Nanobody substitutions against a nucleotidyltransferase domain

The site on this nucleotidyltransferase domain-containing protein, from the Bacteroidota/Chlorobiota group, posed a mixed chemical problem: a binder had to cover hydrophobic helical surfaces while accommodating the charged and polar groups beside them. These binding calls came from predicted structures, and neither structures nor outcomes were measured.

Target sequence: MVKRHNRAILIAKKYIDHLRKNNIKVEKAYLYGSYANGRAHKDSDIDIVVVSSEFKGSRYDESVRLAKLRRPINLHISPLAYNPKDFTKQNLIPYEAMTNGIRIA

Starting nanobody: QVQLQESGGGLVQAGGSLRLSCAASGTIIRLSISGWYRQAPGKERELVASINRRGSTDYADSVKGRFTISRDNAKNTVYLQMNSLKPEDTAVYYCAVVSRLAGLGGLAAQYWGQGTQVTVSS

Co-folded model of the target and the binder:
Amino acid sequence: MVKRHNRAILIAKKYIDHLRKNNIKVEKAYLYGSYANGRAHKDSDIDIVVVSSEFKGSRYDESVRLAKLRRPINLHISPLAYNPKDFTKQNLIPYEAMTNGIRIA
Amino acid sequence: QVQLQESGGGLVQAGGSLRLSCAASGTIIRLSISGWYRQAPGKERELVASINRRGSTDYADSVKGRFTISRDNAKNTVYLQMNSLKPEDTAVYYCAVVSRLAGLGGLAAQYWGQGTQVTVSS
């Protein structure tokens, strides 16, 4: 469990570095979900929220764009794109990330 | 896609109780974070209660001790038990759930219910 937790953090940070090398301005990022709350197994998704003012399209389209960038890092990464205006406690995933997640950028 | 079916709203006297239900269905559902929000006329929508995949719950201060969120994972249903209702609890209540999209690399998506009116008369 501790080893999976630490590994997920390292993978998530490597992914954020990769996003930045691909000209994505990452303003905040959080690990959330099963790796953040200790319920992960080896096939669990690595749930990452990425916050950037540059995400102006639909969350679906921006998240698919982020997901395409996971290939050289880890295929279990499940990224979600948020514009800061939507990264508030009025939305469940931002709420969970801020409350029970791990800030990784 | 995920479909949400809310039930249990209505008119109730102050001091009374209601139980809201939100049944999730669809292609593939793996509920993680779920919650109830409410919006009173002229106010912003606010979180009432949430429950995460671990089962950890959180509540707005105004409902703590009176409302209880719960989940039946076998039925993919989220509940809000509302006791000791006050006129100030009058609002449209919205169920929200997070589930993964099939065939999209496991991306999570949040879904909203249509809302159910709760009216508490004095």
């Amino acid at each position: 469990m501790v080893k999976r937790h630490n590994r997920a953090i390292l993978i998530a940070k490597k992914y954020i570095d990769h996003l930045r090398k691909n000209n994505i301005k990452v303003e905040k990022a959080y690990l959330y979900g099963s790796y953040a709350n200790g319920r992960a197994h080896k096939d669990s998704d690595i749930d990452i929220v990425v916050v950037s003012s540059e995400f102006k399209g639909s969350r679906y389209d921006e998240s698919v764009r982020l997901a395409k960038l996971r290939r050289p890092i880890n295929l279990h990464i499940s990224p979600l794109a948020y514009n800061p205006k939507d990264f508030t406690k009025q939305n469940l995933i931002p709420y969970e990330a801020m409350t029970n997640g791990i800030r990784i950028a | 896609q995920v479909q949400l079916q809310e039930s249990g709203g209505g008119l109730v006297q102050a001091g009374g109780s209601l139980r809201l239900s939100c049944a999730a269905s669809g292609t593939i559902i793996r509920l993680s974070i779920s919650g109830w929000y409410r919006q009173a006329p002229g106010k912003e929508r606010e979180l009432v209660a949430s429950i995460n995949r671990r089962g950890s719950t959180d509540y707005a201060d105004s409902v703590k001790g009176r409302f209880t969120i719960s989940r039946d994972n076998a039925k993919n249903t989220v509940y809000l038990q509302m006791n000791s209702l006050k006129p100030e609890d009058t609002a449209v209540y919205y169920c929200a759930v997070v589930s993964r999209l099939a065939g999209l690399g496991g991306l999570a998506a949040q879904y909203w219910g249509q809302g159910t009116q709760v009216t508490v008369s004095s």

Numbering is sequential along each chain rather than by an antibody scheme. All substitutions were in the nanobody, and each variant was compared with the current lead, initially the starting design.

Ser34Ile in CDR1 with Arg100Asn in CDR3 ranked far worse. Ser34 had only grazed target Leu92, whereas Arg100 had formed salt bridges with target Asp45 and Asp47 and a hydrogen bond to Ser78. The variant could not be placed reliably. Losing the charge pairing was a plausible cause, though isoleucine may have contributed.

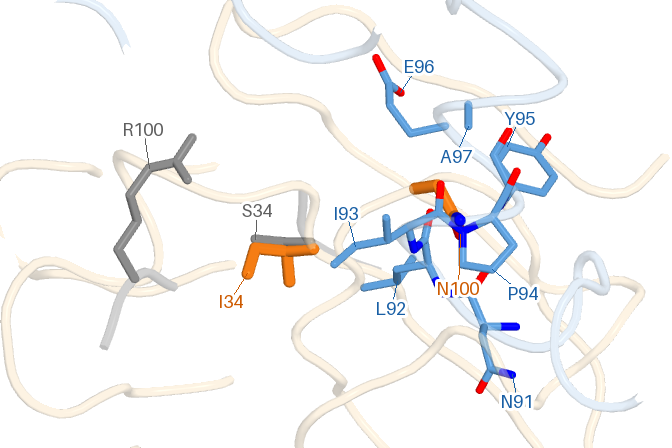
Arg100Asn and Ser34Ile laid onto the earlier pose near target Leu92, Tyr95 and Glu96, with old side chains gray, new ones orange and target residues blue. Here and below, any dashes link polar atoms that lie close in one sampled model; the text goes by what most predictions agree on, which may be fewer bonds.

Asn52Tyr in CDR2 with Ala108Pro in CDR3 was predicted to bind more weakly. Both formerly marginal positions gained contacts, Tyr52 with target Glu96 and Asn100, and Pro108 with target Ile93. However, binder Leu101 left target Tyr60 and Leu107 left target Val64, perhaps because proline reshaped the loop.

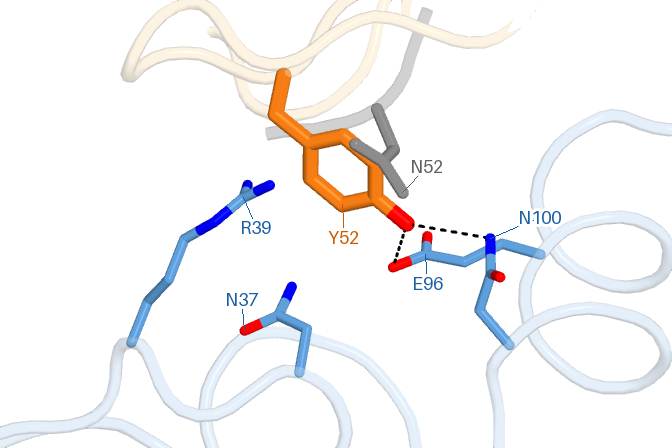
Asn52Tyr near target Glu96 and Asn100.

Ser34Gly with CDR3 Val97Ala left the ranking about the same. Both positions only brushed target Leu92 before and after. Binder Leu107 lost its packing on target Ser63 and Val64 without evident cost.

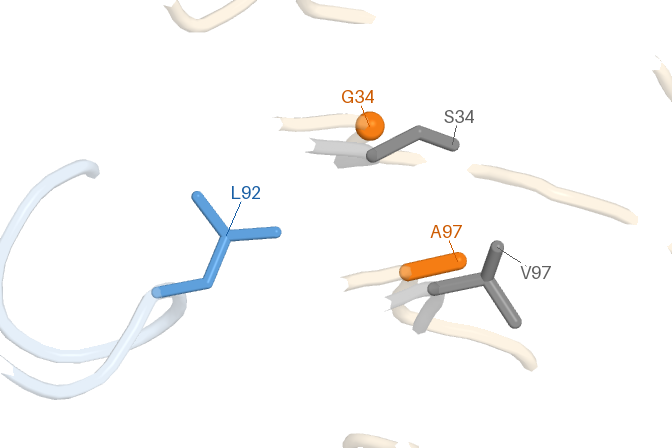
Ser34Gly and Val97Ala beside target Leu92.

Predicted binding held about level with CDR2 Ser50Thr and CDR3 Leu104Val. Glancing contacts became packing, Thr50 against target Tyr95 and Val104 against target Tyr60, but this brought no clear benefit.

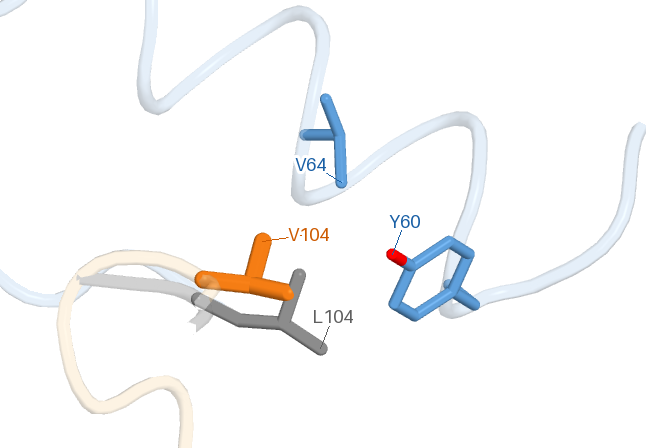
Leu104Val near target Tyr60 and Val64.

CDR2 Arg54Ser with CDR3 Leu107Gly also ranked about the same. Serine removed a positive charge beside target Arg39 and hydrogen-bonded to target Asn37. Glycine gave up packing on target Ser63 and Val64, and binder Glu44 lost its hydrogen bond to target Gln90. Gains and losses may have cancelled.

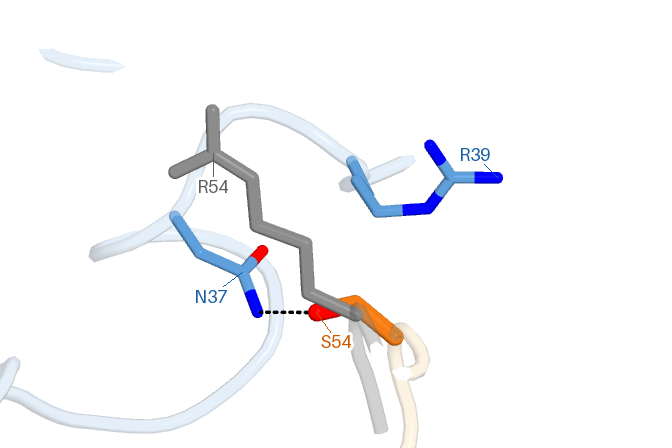
Arg54Ser beside target Asn37 and Arg39.

CDR1 Ile33Leu with Ala108Asn was predicted to bind more tightly and became the current lead. Leucine kept isoleucine's packing on target Leu92, Ile93 and Glu96, while asparagine's amide hydrogen-bonded to target Tyr32, which alanine had scarcely reached. That bond could explain the gain despite binder Val98 leaving target Leu92, but neither substitution was tested alone.

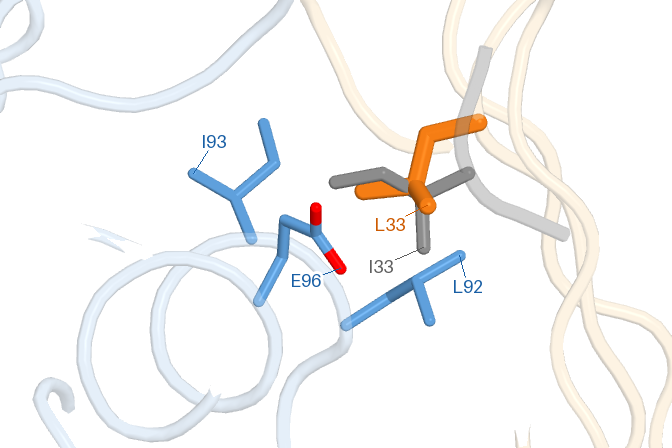
Ile33Leu against target Leu92, Ile93 and Glu96.

Gly105Tyr with Gln110Val, both in CDR3, ranked better and was carried forward as the current lead. Where glycine had made little contact, Tyr105 lay against target Val64, Ala67 and Lys68, and its backbone hydrogen-bonded to target Arg70. Val110 traded glutamine's packing and hydrogen bond at target Leu92 for packing on Ile93. Both probably buried nonpolar surface, although their shares could not be separated.

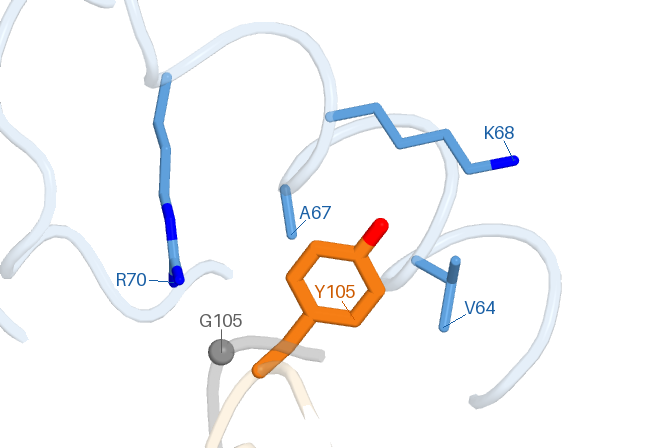
Gly105Tyr with target Val64, Ala67, Lys68 and Arg70.

CDR1 Gly35Lys with CDR3 Ala96Trp was predicted to bind far more weakly. Both small residues had sat lightly against target Leu92, and their replacement left no dependable model of the complex. There was probably too little room for such large side chains.

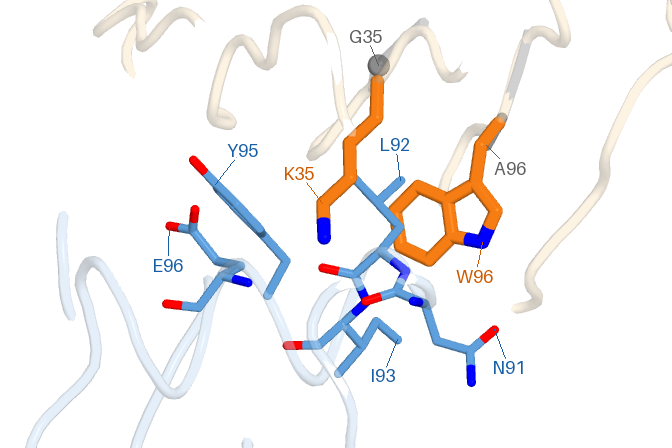
Ala96Trp and Gly35Lys laid onto the earlier pose near target Leu92, Ile93 and Tyr95.

Leu33Arg with Ser34Arg ranked worse. Arg33 gained a salt bridge with target Glu96 but lost leucine's packing on Ile93, while Arg34 stayed as peripheral as serine. Binder Tyr37 also lost its hydrogen bond to the target's Leu92 backbone. New charge pairs, including binder Arg30 with target Asp45, apparently did not compensate.

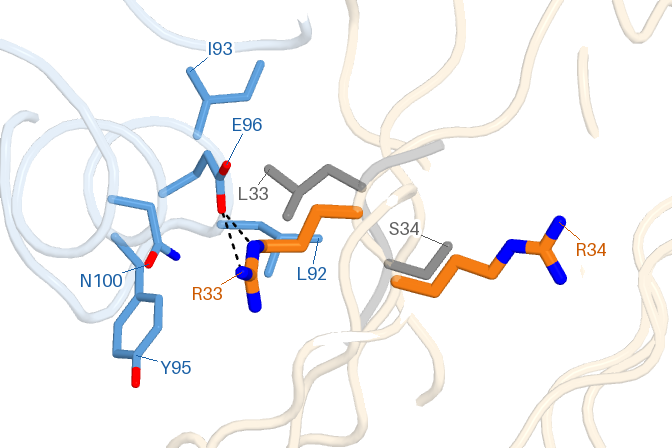
Leu33Arg and Ser34Arg near target Leu92, Ile93 and Glu96.

The ranking hardly moved with Asn52His and Arg54Leu. Position 52 swapped a faint contact with target Glu96 for one with Asn37. Leu54 packed on target Arg39, whereas arginine in this lead had only skimmed target Asn37. This edge of the site seemed tolerant.

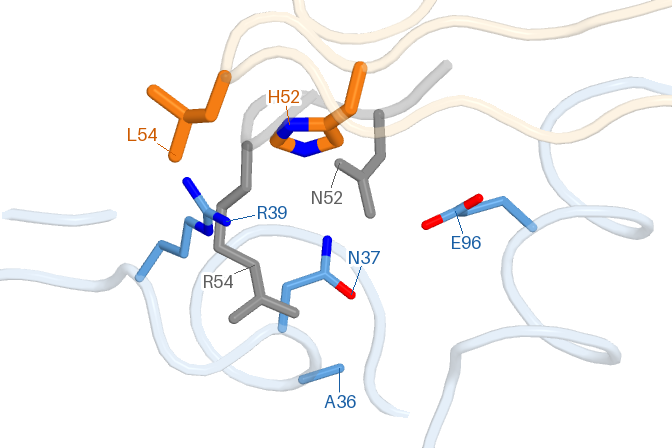
Arg54Leu and Asn52His near target Asn37, Arg39 and Glu96.

Gly35Tyr with CDR3 Gly106Ser ranked far worse. Both glycines had been marginal contacts. Tyr35 now packed on target Leu92 and Tyr95 and hydrogen-bonded to Leu92 and Glu96, while the Ser106 backbone bonded to target Ser78. However, binder Tyr37 and Arg45 lost hydrogen bonds to the target's Lys89 and Gln90 backbone, respectively, suggesting that bulk at 35 had shifted the framework.

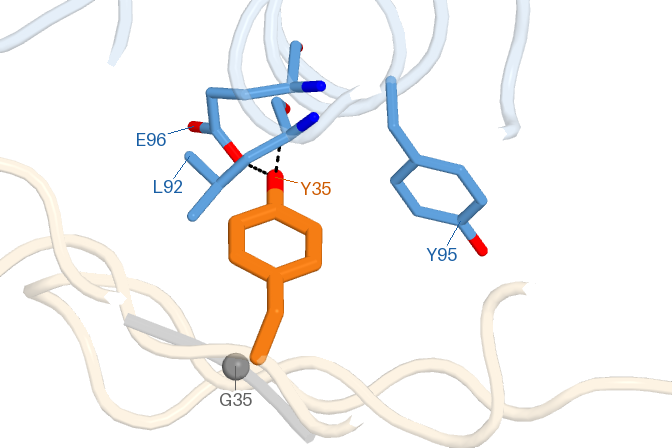
Gly35Tyr among target Leu92, Tyr95 and Glu96.

Predicted binding was much weaker with Ala96Phe and Tyr105Trp. Tryptophan kept tyrosine's contacts, and phenylalanine pressed on target Leu92, which alanine had merely grazed. Binder Leu33 left target Glu96, and binder Tyr37 lost its bond to the target's Leu92 backbone. Crowding at 96 was the likelier explanation.

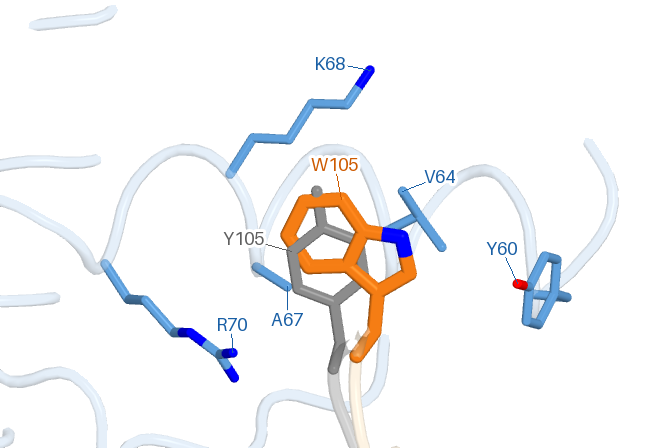
Tyr105Trp with target Val64, Ala67, Lys68 and Arg70.

Arg54Asp with Leu107Pro ranked worse. Aspartate formed a salt bridge with target Arg39. Proline retained leucine's packing on target Tyr60 and Ser63 but lost Val64, and binder Tyr105 came off target Val64, Ala67 and Lys68. Since glycine at 107 had been tolerated in the starting design, proline's backbone constraint may have mattered more than leucine's absence.

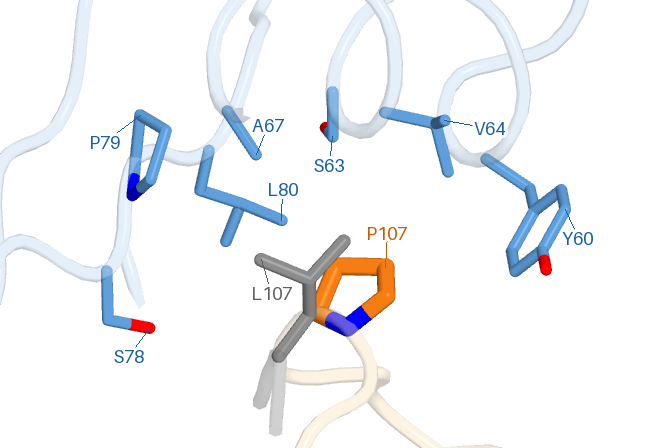
Leu107Pro near target Tyr60, Ser63 and Val64.

Leu33Gly with Arg54Lys was predicted to bind more weakly. Lysine added packing on target Asn37 and Arg39, but glycine surrendered leucine's packing on target Leu92, Ile93 and Glu96, and binder Glu44 lost hold of target Gln90. The missing hydrophobic side chain at 33 was the more plausible cause.

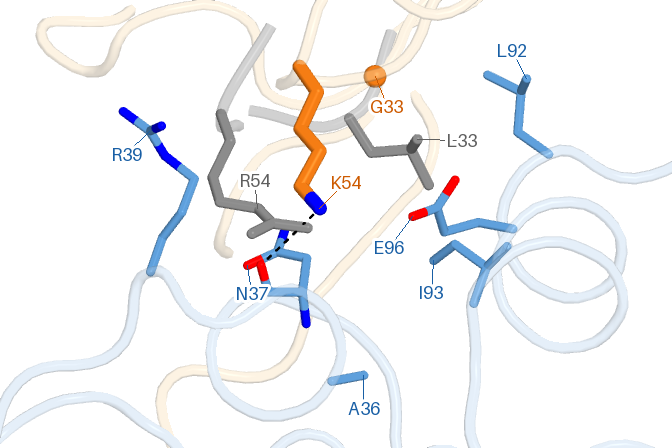
Arg54Lys and Leu33Gly near target Asn37, Arg39, Leu92 and Ile93.

With Ala96Gln and Val110Ile, the design ranked worse. Glutamine added packing on target Leu92 and a hydrogen bond to its backbone, and isoleucine kept valine's contact with target Ile93. Yet binder Arg45 lost its hydrogen bonds to target Gln90 and Asn91, again suggesting that enlarging position 96 displaced the framework.

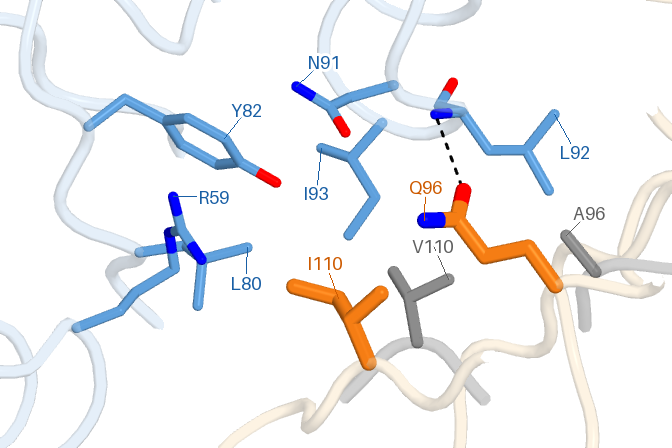
Val110Ile and Ala96Gln near target Asn91, Leu92 and Ile93.

Ser34Gln with Gly106Leu made little difference to predicted binding. Glutamine, like serine, hardly met target Leu92. Leu106 added packing on target His76 and a backbone hydrogen bond to target Ser78, so there appeared to be room here but little reward.

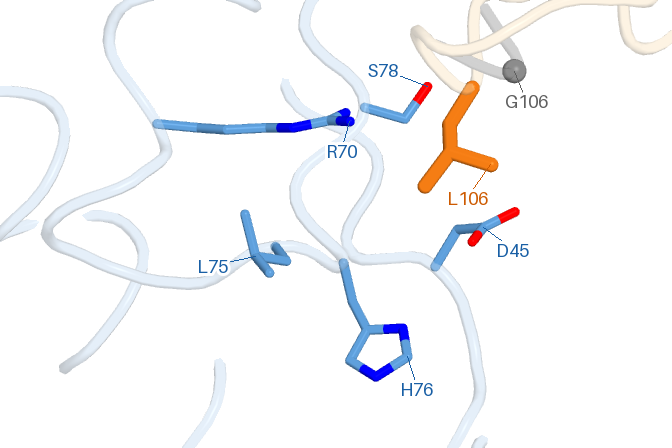
Gly106Leu near target His76 and Ser78.

Ser50Phe with Val110Tyr ranked far worse. Phe50 packed on target Leu92, Tyr95 and Glu96, well beyond serine's reach. Tyr110 extended valine's packing on target Ile93 to Leu92, hydrogen-bonding to both backbones and to target Tyr82. Meanwhile, binder Tyr37 and Arg45 lost their bonds to target Lys89 and Asn91, respectively. Either ring may have wedged the framework out of position.

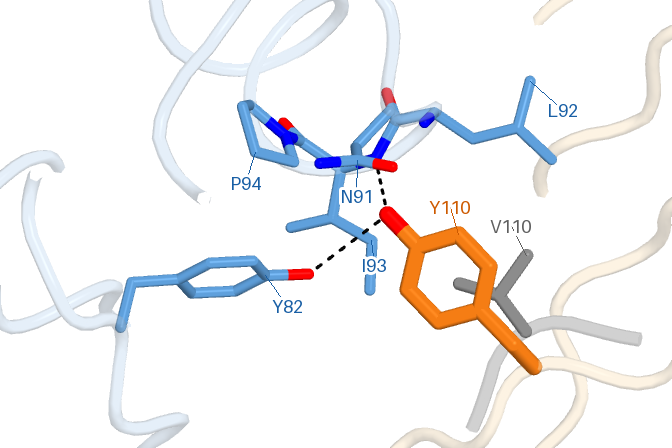
Val110Tyr near target Tyr82, Leu92 and Ile93.

The best design overall carried Ile33Leu, Gly105Tyr, Ala108Asn and Gln110Val. It ranked far better than the starting nanobody, and its interface was predicted with confidence.

Final nanobody: QVQLQESGGGLVQAGGSLRLSCAASGTIIRLSLSGWYRQAPGKERELVASINRRGSTDYADSVKGRFTISRDNAKNTVYLQMNSLKPEDTAVYYCAVVSRLAGLYGLNAVYWGQGTQVTVSS

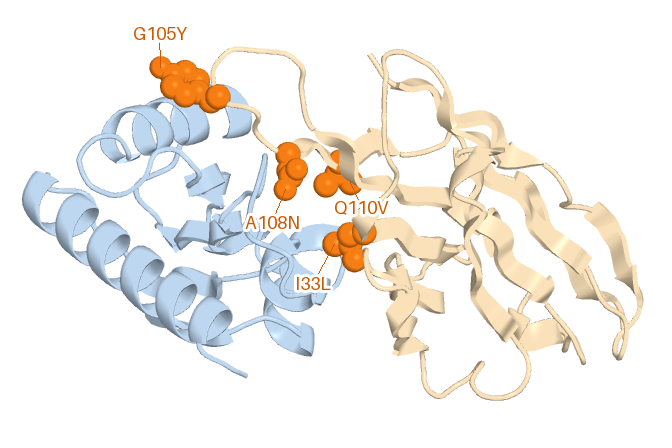
The final complex, with the target pale blue, the binder pale orange and side chains that differ from the start as orange spheres.

Because substitutions came in pairs, preferences at single positions remained inferences. The predictions favored a close aliphatic fit around target Leu92 and Ile93, supplied by binder Leu33, Val98 and Val110. Framework Tyr37, Glu44 and Arg45 provided hydrogen bonds along target Lys89 to Leu92, while binder Leu47 and Asp58 met target Tyr95. In CDR3, the favored arrangement had a positive charge at 100 facing target Asp45, an amide at 108 for target Tyr32, and tyrosine at 105 with leucines at 101 and 107 covering the target helix from Tyr60 to Lys68.

The predictions disfavored enlarging binder Gly35 or Ala96, aromatic rings at 50 and 110 together, glycine or arginine at 33, and proline at 107 or 108. Extra contacts near target Leu92 repeatedly accompanied worse rankings when the framework's existing hydrogen bonds were disturbed.